The target was a DUF192 domain-containing protein.

Target sequence: MRRLALWVAVLTLGLAACGGPGTAMKPEEYYTIPLRFPNGKTIRVEQLSDPRDIQRGMMFREEMREDRGMLFYHGKPGYYSYWMYQVRIPLDIIWLDSRKRIVQVVHGAPPCSGPQEKCPVYGGGYEAQYVLEVRAGTARANGLRPGVQLEF

Starting minibinder: GIPRADFPAKARIGLERVRESRALLRDLARAPLPESIVEVLEFYREQNDYYEATLRKSPDAIETAEFARSYHLALSTHSQLEIIHDKYRDRIR

The predicted pose of the binder on its target:
Amino acid sequence: MRRLALWVAVLTLGLAACGGPGTAMKPEEYYTIPLRFPNGKTIRVEQLSDPRDIQRGMMFREEMREDRGMLFYHGKPGYYSYWMYQVRIPLDIIWLDSRKRIVQVVHGAPPCSGPQEKCPVYGGGYEAQYVLEVRAGTARANGLRPGVQLEF
Amino acid sequence: GIPRADFPAKARIGLERVRESRALLRDLARAPLPESIVEVLEFYREQNDYYEATLRKSPDAIETAEFARSYHLALSTHSQLEIIHDKYRDRIR
């Protein structure tokens, strides 16, 4: 039986070898799209849609710049729950419906080193199609709350 | 959280999603898929068995946080399996 523990072990070794996110743009940073808040602020988001990439998410990342985020695109409306397993920084997690309107915000979800079954799960109570992860505090600083429309 | 009084109704919904997820997984097992997708499906299959076990517990025998986790993950797993099934259904033998 394959376990997700294999993924954790591989990613942990990769983190030890990394030169740090802030020293050079990684390839995934070159493939970002703009996302605009109603207050006019624009951030750059990495868009993930492949099931493997979505499952990995922000795992093992040591930082996220204030002007960056990760946007998970699920292909169709549904119920999508997220966790902070092996995510090393706190995040705001924002669920969006198919019209890119916020339906739920979790502020400052804390890191969770594991084990997987002990990590809290967030979201999934509302139908969504996109999930946005940003540095904790971003949602409050920019008035991001249920009903707000994002552009991207 | 989910109030304990709601556990029976939520368990019925969650268990229906578990059954539907199993059907999607059976269909996908008949398809030649990329190894990375096979790994994701195996993860979902294992977790789906765990969700069923927890959702079948008596409301008094399970902590509210554990029930809510399994309920929400059962729904999320089903949603993600529908996407994978839609993407690869032309490969199902």

All structures and binding outcomes here were computed from predicted complexes, not measured.

## Variant 1: S76Q

The prediction was that S76Q may render the binder far less potent at binding the target than the starting design, the first incumbent. S76, on binder helix 3, had hydrogen-bonded to the backbone of target Y79 and S81 while lying against Y80 and S81. With glutamine, the binder could not be placed reliably. Serine's short reach suits a close approach to a backbone, and a longer side chain probably did not fit.

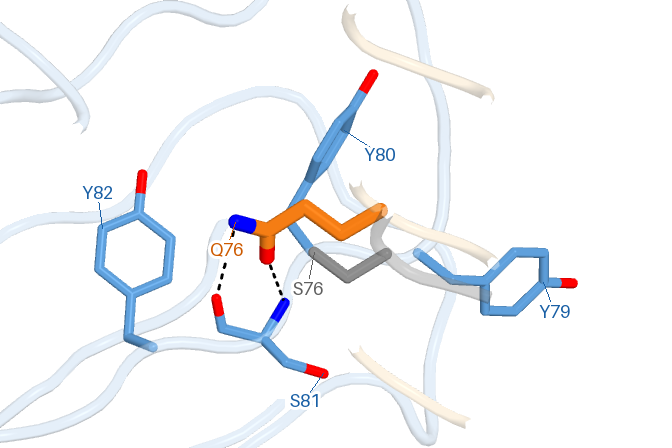
S76Q, with the old side chain in gray, the new one in orange, and target Y79, Y80, S81 and Y82 in blue. In every panel, a dashed line is a polar contact in that particular model; the text counts only contacts that most of the models share.

## Variant 2: E46Q/I84L

With E46Q/I84L, the modelled association with the target seemed to deteriorate. Binder E46, on helix 2, had only grazed target R2, while I84, on helix 3, had rested on target P51. No trustworthy binding geometry emerged, so the lost charge and the altered branching could not be told apart as causes.

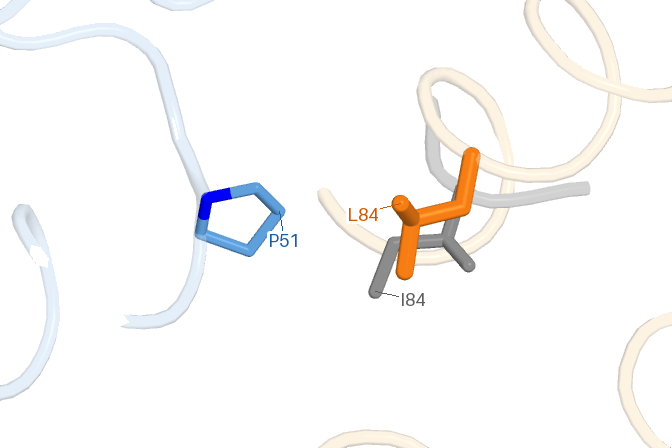
I84L beside target P51.

## Variant 3: L73M/S79K

Per the model, L73M/S79K probably lowered affinity sharply. On helix 3, binder L73 had contacted target V121, and S79 had sat against target G78 and Y80 while hydrogen-bonding to the Y79 backbone. The variant's placement was uncertain. Lysine may have been too long for the serine's niche, though the more flexible methionine could also have contributed.

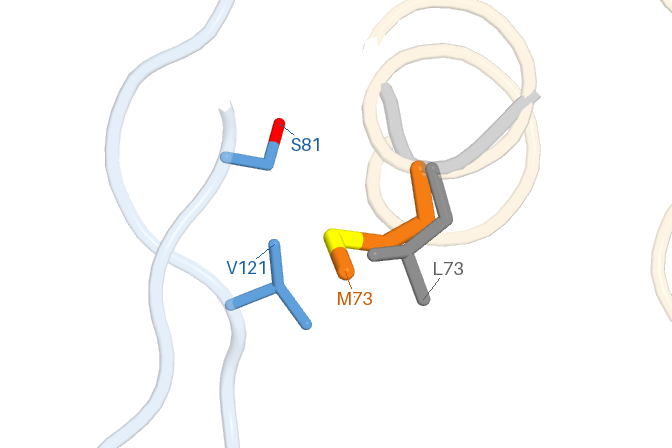
L73M laid onto the incumbent's pose, with target S81 and V121.

## Variant 4: F7I/H72Y

The F7I/H72Y variant, set against the incumbent, was a stronger predicted binder. Binder position 7, on helix 1, had no persistent target contact either way. On helix 3, Y72 kept the hydrogen bond from its backbone to target S81 and added packing against G124 and G125, while binder E82 lost its salt bridge to target K76. Glycines leave backbone exposed for a ring to lie on, but neither edit was tested alone. Both were carried forward.

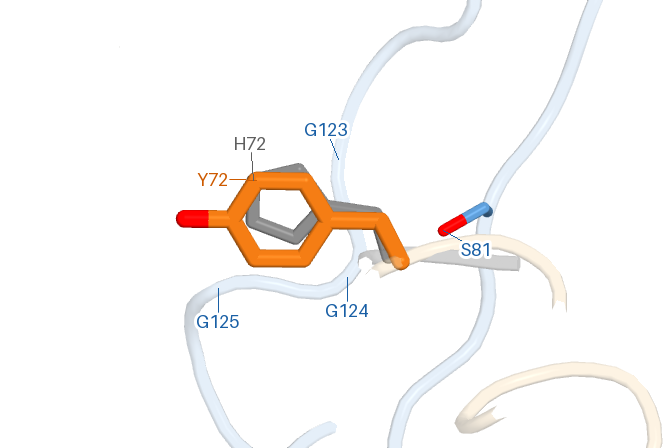
H72Y with target S81, G123, G124 and G125.

## Variant 5: I37W/F43W

Per the model, binding after I37W/F43W moved downward relative to the incumbent. On binder helix 2, W37 kept isoleucine's contact with target P51 and added R52, which also gained a hydrogen bond from binder S36. However, F43 had packed against target Q55 and W83, whereas W43 only brushed Q55 and Q116. Poorer seating of the larger ring may have outweighed the additions.

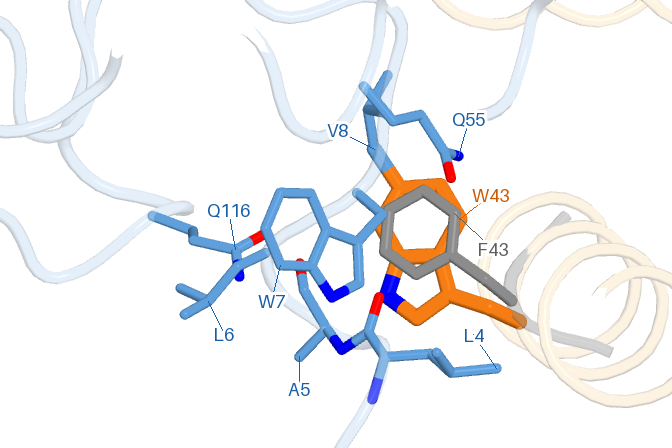
F43W, with the old binder laid onto the new pose, near target L4 through V8, Q55 and Q116.

## Variant 6: Q80I

In silico, Q80I was expected to lower affinity. Both side chains at this helix 3 position leaned on target Y80, and binder E82 regained its salt bridge to target K76, so the contacts did not explain the decline.

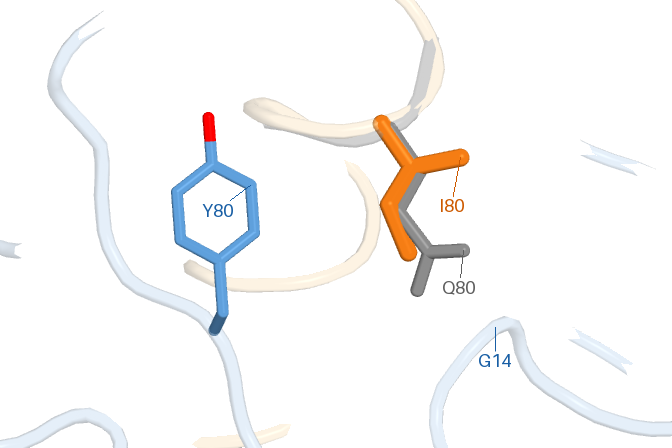
Q80I, with the old binder laid onto the new pose, near target G14 and Y80.

## Variant 7: I83A

The model suggested that I83A may render the binder more potent at binding than the incumbent. I83, on helix 3, had touched target H74, K76 and Y80, while alanine reached only K76. Trimming a bulky, branched side chain perhaps let the helix settle more comfortably, although the contacts alone showed no gain. I83A joined the incumbent.

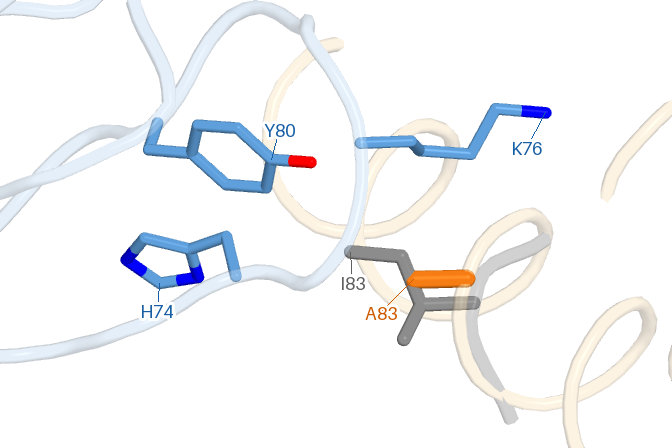
I83A with target H74, K76 and Y80.

## Variant 8: F43Y/R69K

With F43Y/R69K, the predicted association seemed to hold. Binder F43 made only glancing contacts in this incumbent, as did tyrosine. On helix 3, R69 had hydrogen-bonded to the backbone of target Q116 and C119 and lain against E117 and V121. Lysine kept those bonds and the V121 contact, and bonded to the E117 backbone too. Another long, cationic donor apparently suited these carbonyls. Neither edit was kept.

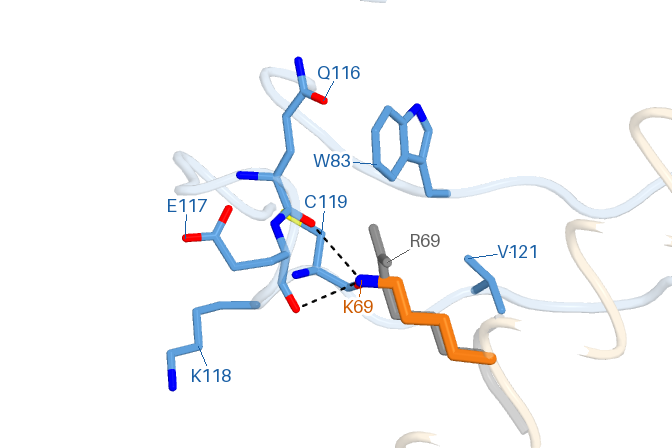
R69K with target W83, Q116 through C119, and V121.

## Variant 9: K87A

Per the model, K87A probably did not alter affinity. K87, on binder helix 3, had merely skimmed target P51, and alanine made no lasting contact, suggesting there was little to lose. The incumbent stayed.

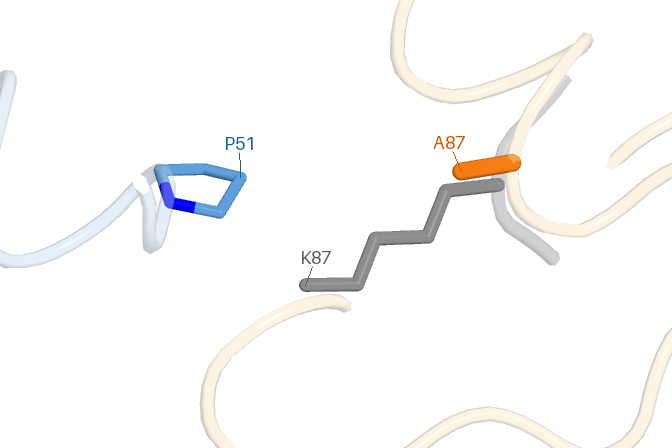
K87A near target P51.

## Variant 10: R69Q

The R69Q variant was computed to be a weaker binder than the incumbent. Glutamine retained the hydrogen bonds to the backbone of target Q116 and C119 and the packing against E117 and V121. Elsewhere, binder L73 gained contact with target W83, and Y72 lost target G124. Since lysine had been tolerated, the missing positive charge near acidic E117 was a plausible cause.

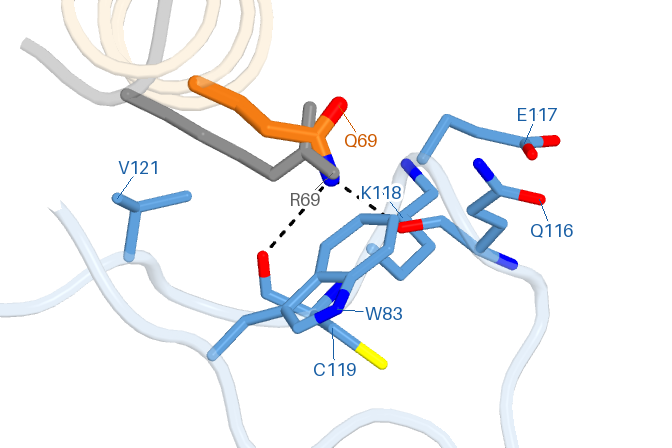
R69Q with target W83, Q116 through C119, and V121.

## Variant 11: S21G/Y51E

Modelled binding after S21G/Y51E moved upward relative to the incumbent. Neither binder position 21, on helix 1, nor 51, on helix 2, touched the target consistently before or after. A backbone-to-backbone hydrogen bond did appear between binder S76 and target Y79, hinting at an indirect adjustment of the fit that could not be assigned to either edit. Both were carried forward.

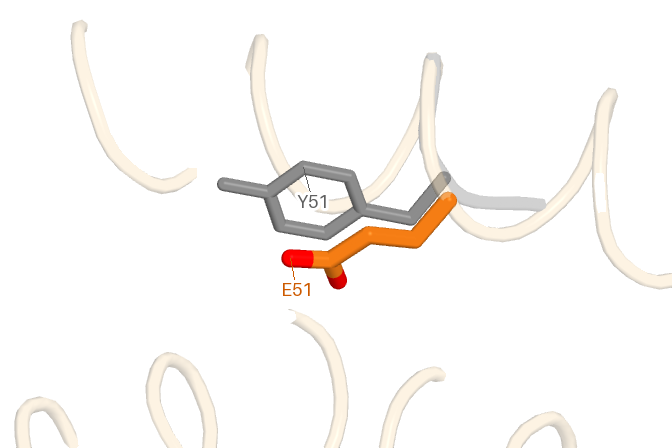
Y51E, with no target residue close enough to draw.

## Variant 12: E46N

In silico, E46N was not expected to alter affinity. Neither glutamate nor asparagine at this helix 2 position held a stable target contact, which likely made its charge and length unimportant. The edit was not adopted.

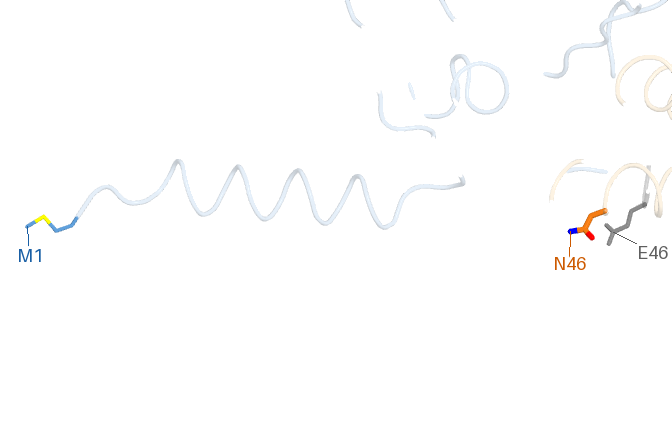
E46N with target M1.

## Variant 13: F43L/S79R

The calculation indicated that F43L/S79R may render the binder much less potent at binding than the incumbent. Binder F43 had rested against target Q55 and W83, and S79 against target G78 and Y80, bonding to the Y79 backbone. The variant had no dependable docked arrangement. As in variant 3, a long cation replaced S79, making crowding there a reasonable suspect, but each time another edit came along.

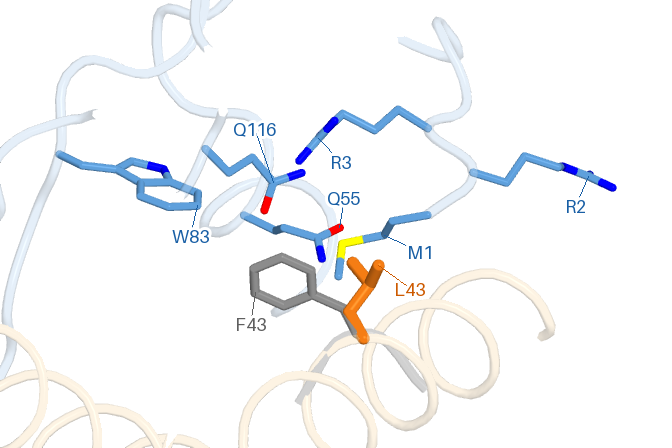
F43L laid onto the incumbent's pose, with target M1 through R3, Q55, W83 and Q116.

## Variant 14: E39D/R69L

With E39D/R69L, the computed association seemed to deteriorate severely. Binder E39, on helix 2, had by now only faint contact with target R2 and R52, and aspartate just grazed R52. L69 still touched target V121 but lost E117 and the bonds to the Q116 and C119 backbone. The binder shifted, with Y72 losing its bond to target S81 while L75 and S76 made new contacts with target Y79. Leucine's side chain cannot donate hydrogen bonds, which probably loosened this anchor, though E39D may have shared the blame.

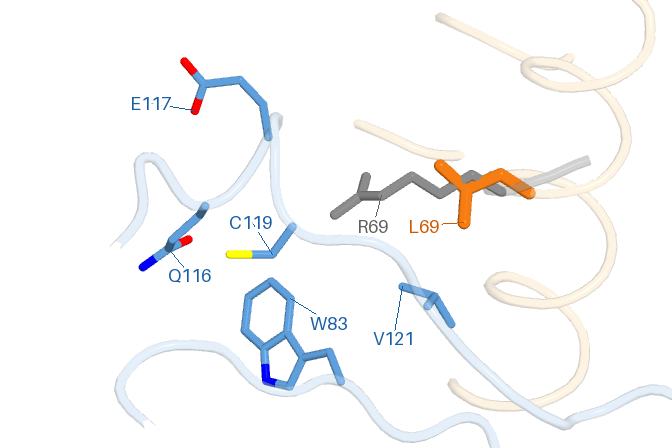
R69L with target W83, Q116, E117, C119 and V121.

## Variant 15: L73F

Per the model, L73F probably lowered affinity. Phenylalanine kept leucine's contact with target V121 and also reached W83. Meanwhile, binder F43 lost W83, and S76 lost its backbone-to-backbone bond with target Y79. The larger ring may have made its new contact at the expense of existing ones.

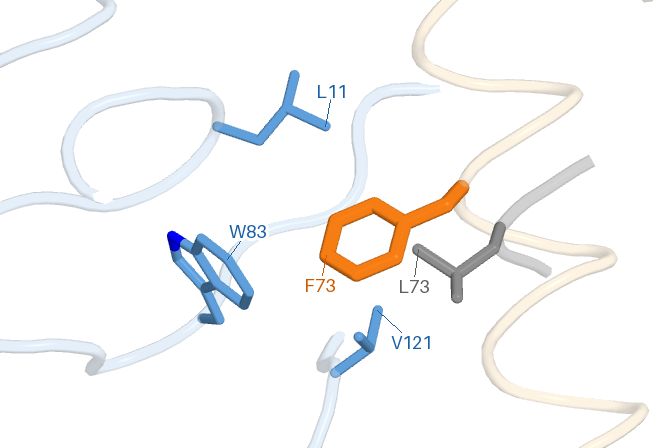
L73F with target L11, W83 and V121.

## Variant 16: S76V

The S76V variant, set against the incumbent, was predicted to be a far weaker binder. Binder S76 had nestled against target Y80 and S81, bonding to the Y79 and S81 backbone. The variant docked differently, leaving valine in marginal contact with the target's E46 and R61. Valine is branched and lacks a hydroxyl. Together with S76Q, this suggested that the site needed both small size and hydrogen bonding.

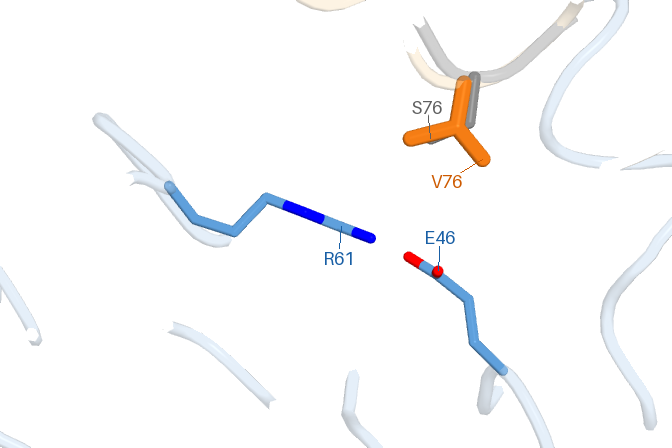
S76V, with the old binder laid onto the new pose, near target E46 and R61.

## Variant 17: E46A/Y72A

Per the model, binding after E46A/Y72A moved neither up nor down. Binder position 46 still had no regular target contact. A72 gave up the packing against target G124 and G125 but kept its backbone hydrogen bond to S81. The ring thus looked dispensable here, a reason for caution in crediting it for variant 4. The incumbent stood.

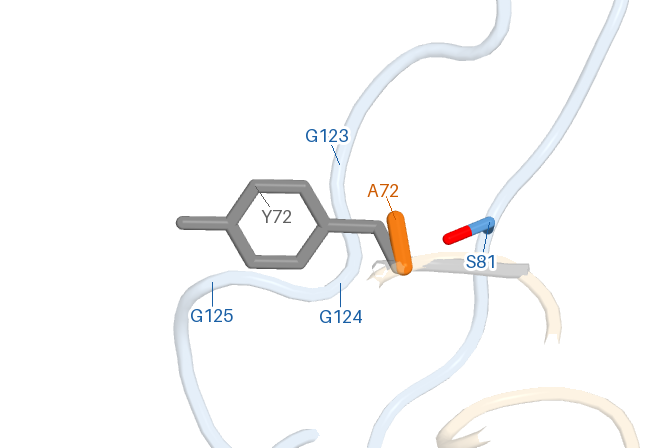
Y72A with target S81, G123, G124 and G125.

## The resulting design

The best design was variant 11, which carried F7I/S21G/Y51E/H72Y/I83A. It had a confidently modelled interface and was predicted to bind far better than the start.

Final sequence: GIPRADIPAKARIGLERVREGRALLRDLARAPLPESIVEVLEFYREQNDYEEATLRKSPDAIETAEFARSYYLALSTHSQLEAIHDKYRDRIR

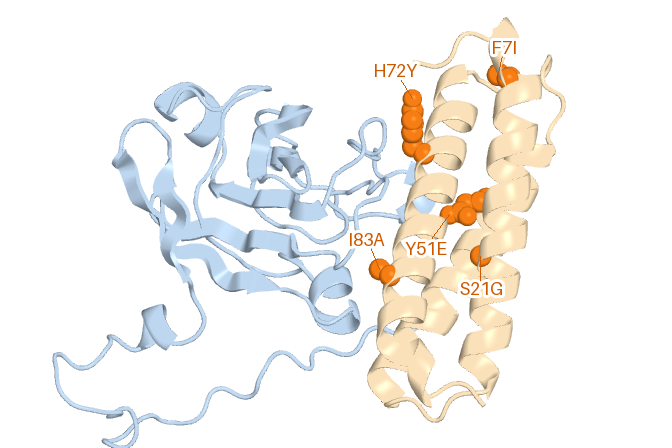
The final complex, with the target in pale blue, the binder in pale orange, and side chains that differ from the start as orange spheres.

## What this target wanted

The predictions favored a helix 3 that hydrogen-bonded to the target's backbone. That meant serine at binder position 76, and probably 79, against target G78 through S81, and a long cationic donor at 69, arginine or apparently lysine, by target Q116 through C119. Binder position 72 bonded through its own backbone and tolerated different side chains. Leucine was preferred to phenylalanine at 73, glutamine to isoleucine at 80, and alanine to isoleucine at 83.

Around these, binder I37, V40 and I84 gave target P51 a hydrophobic cover, while S36 met target R52, F43 met Q55 and W83, and Y50 met E117. Binder positions 46 and 87 looked permissive.

The predictions argued against enlarging the close-fitting serines, removing the charge at 69, or adding aromatic bulk at 73 or at 37 and 43 together, even where doing so brought new contacts.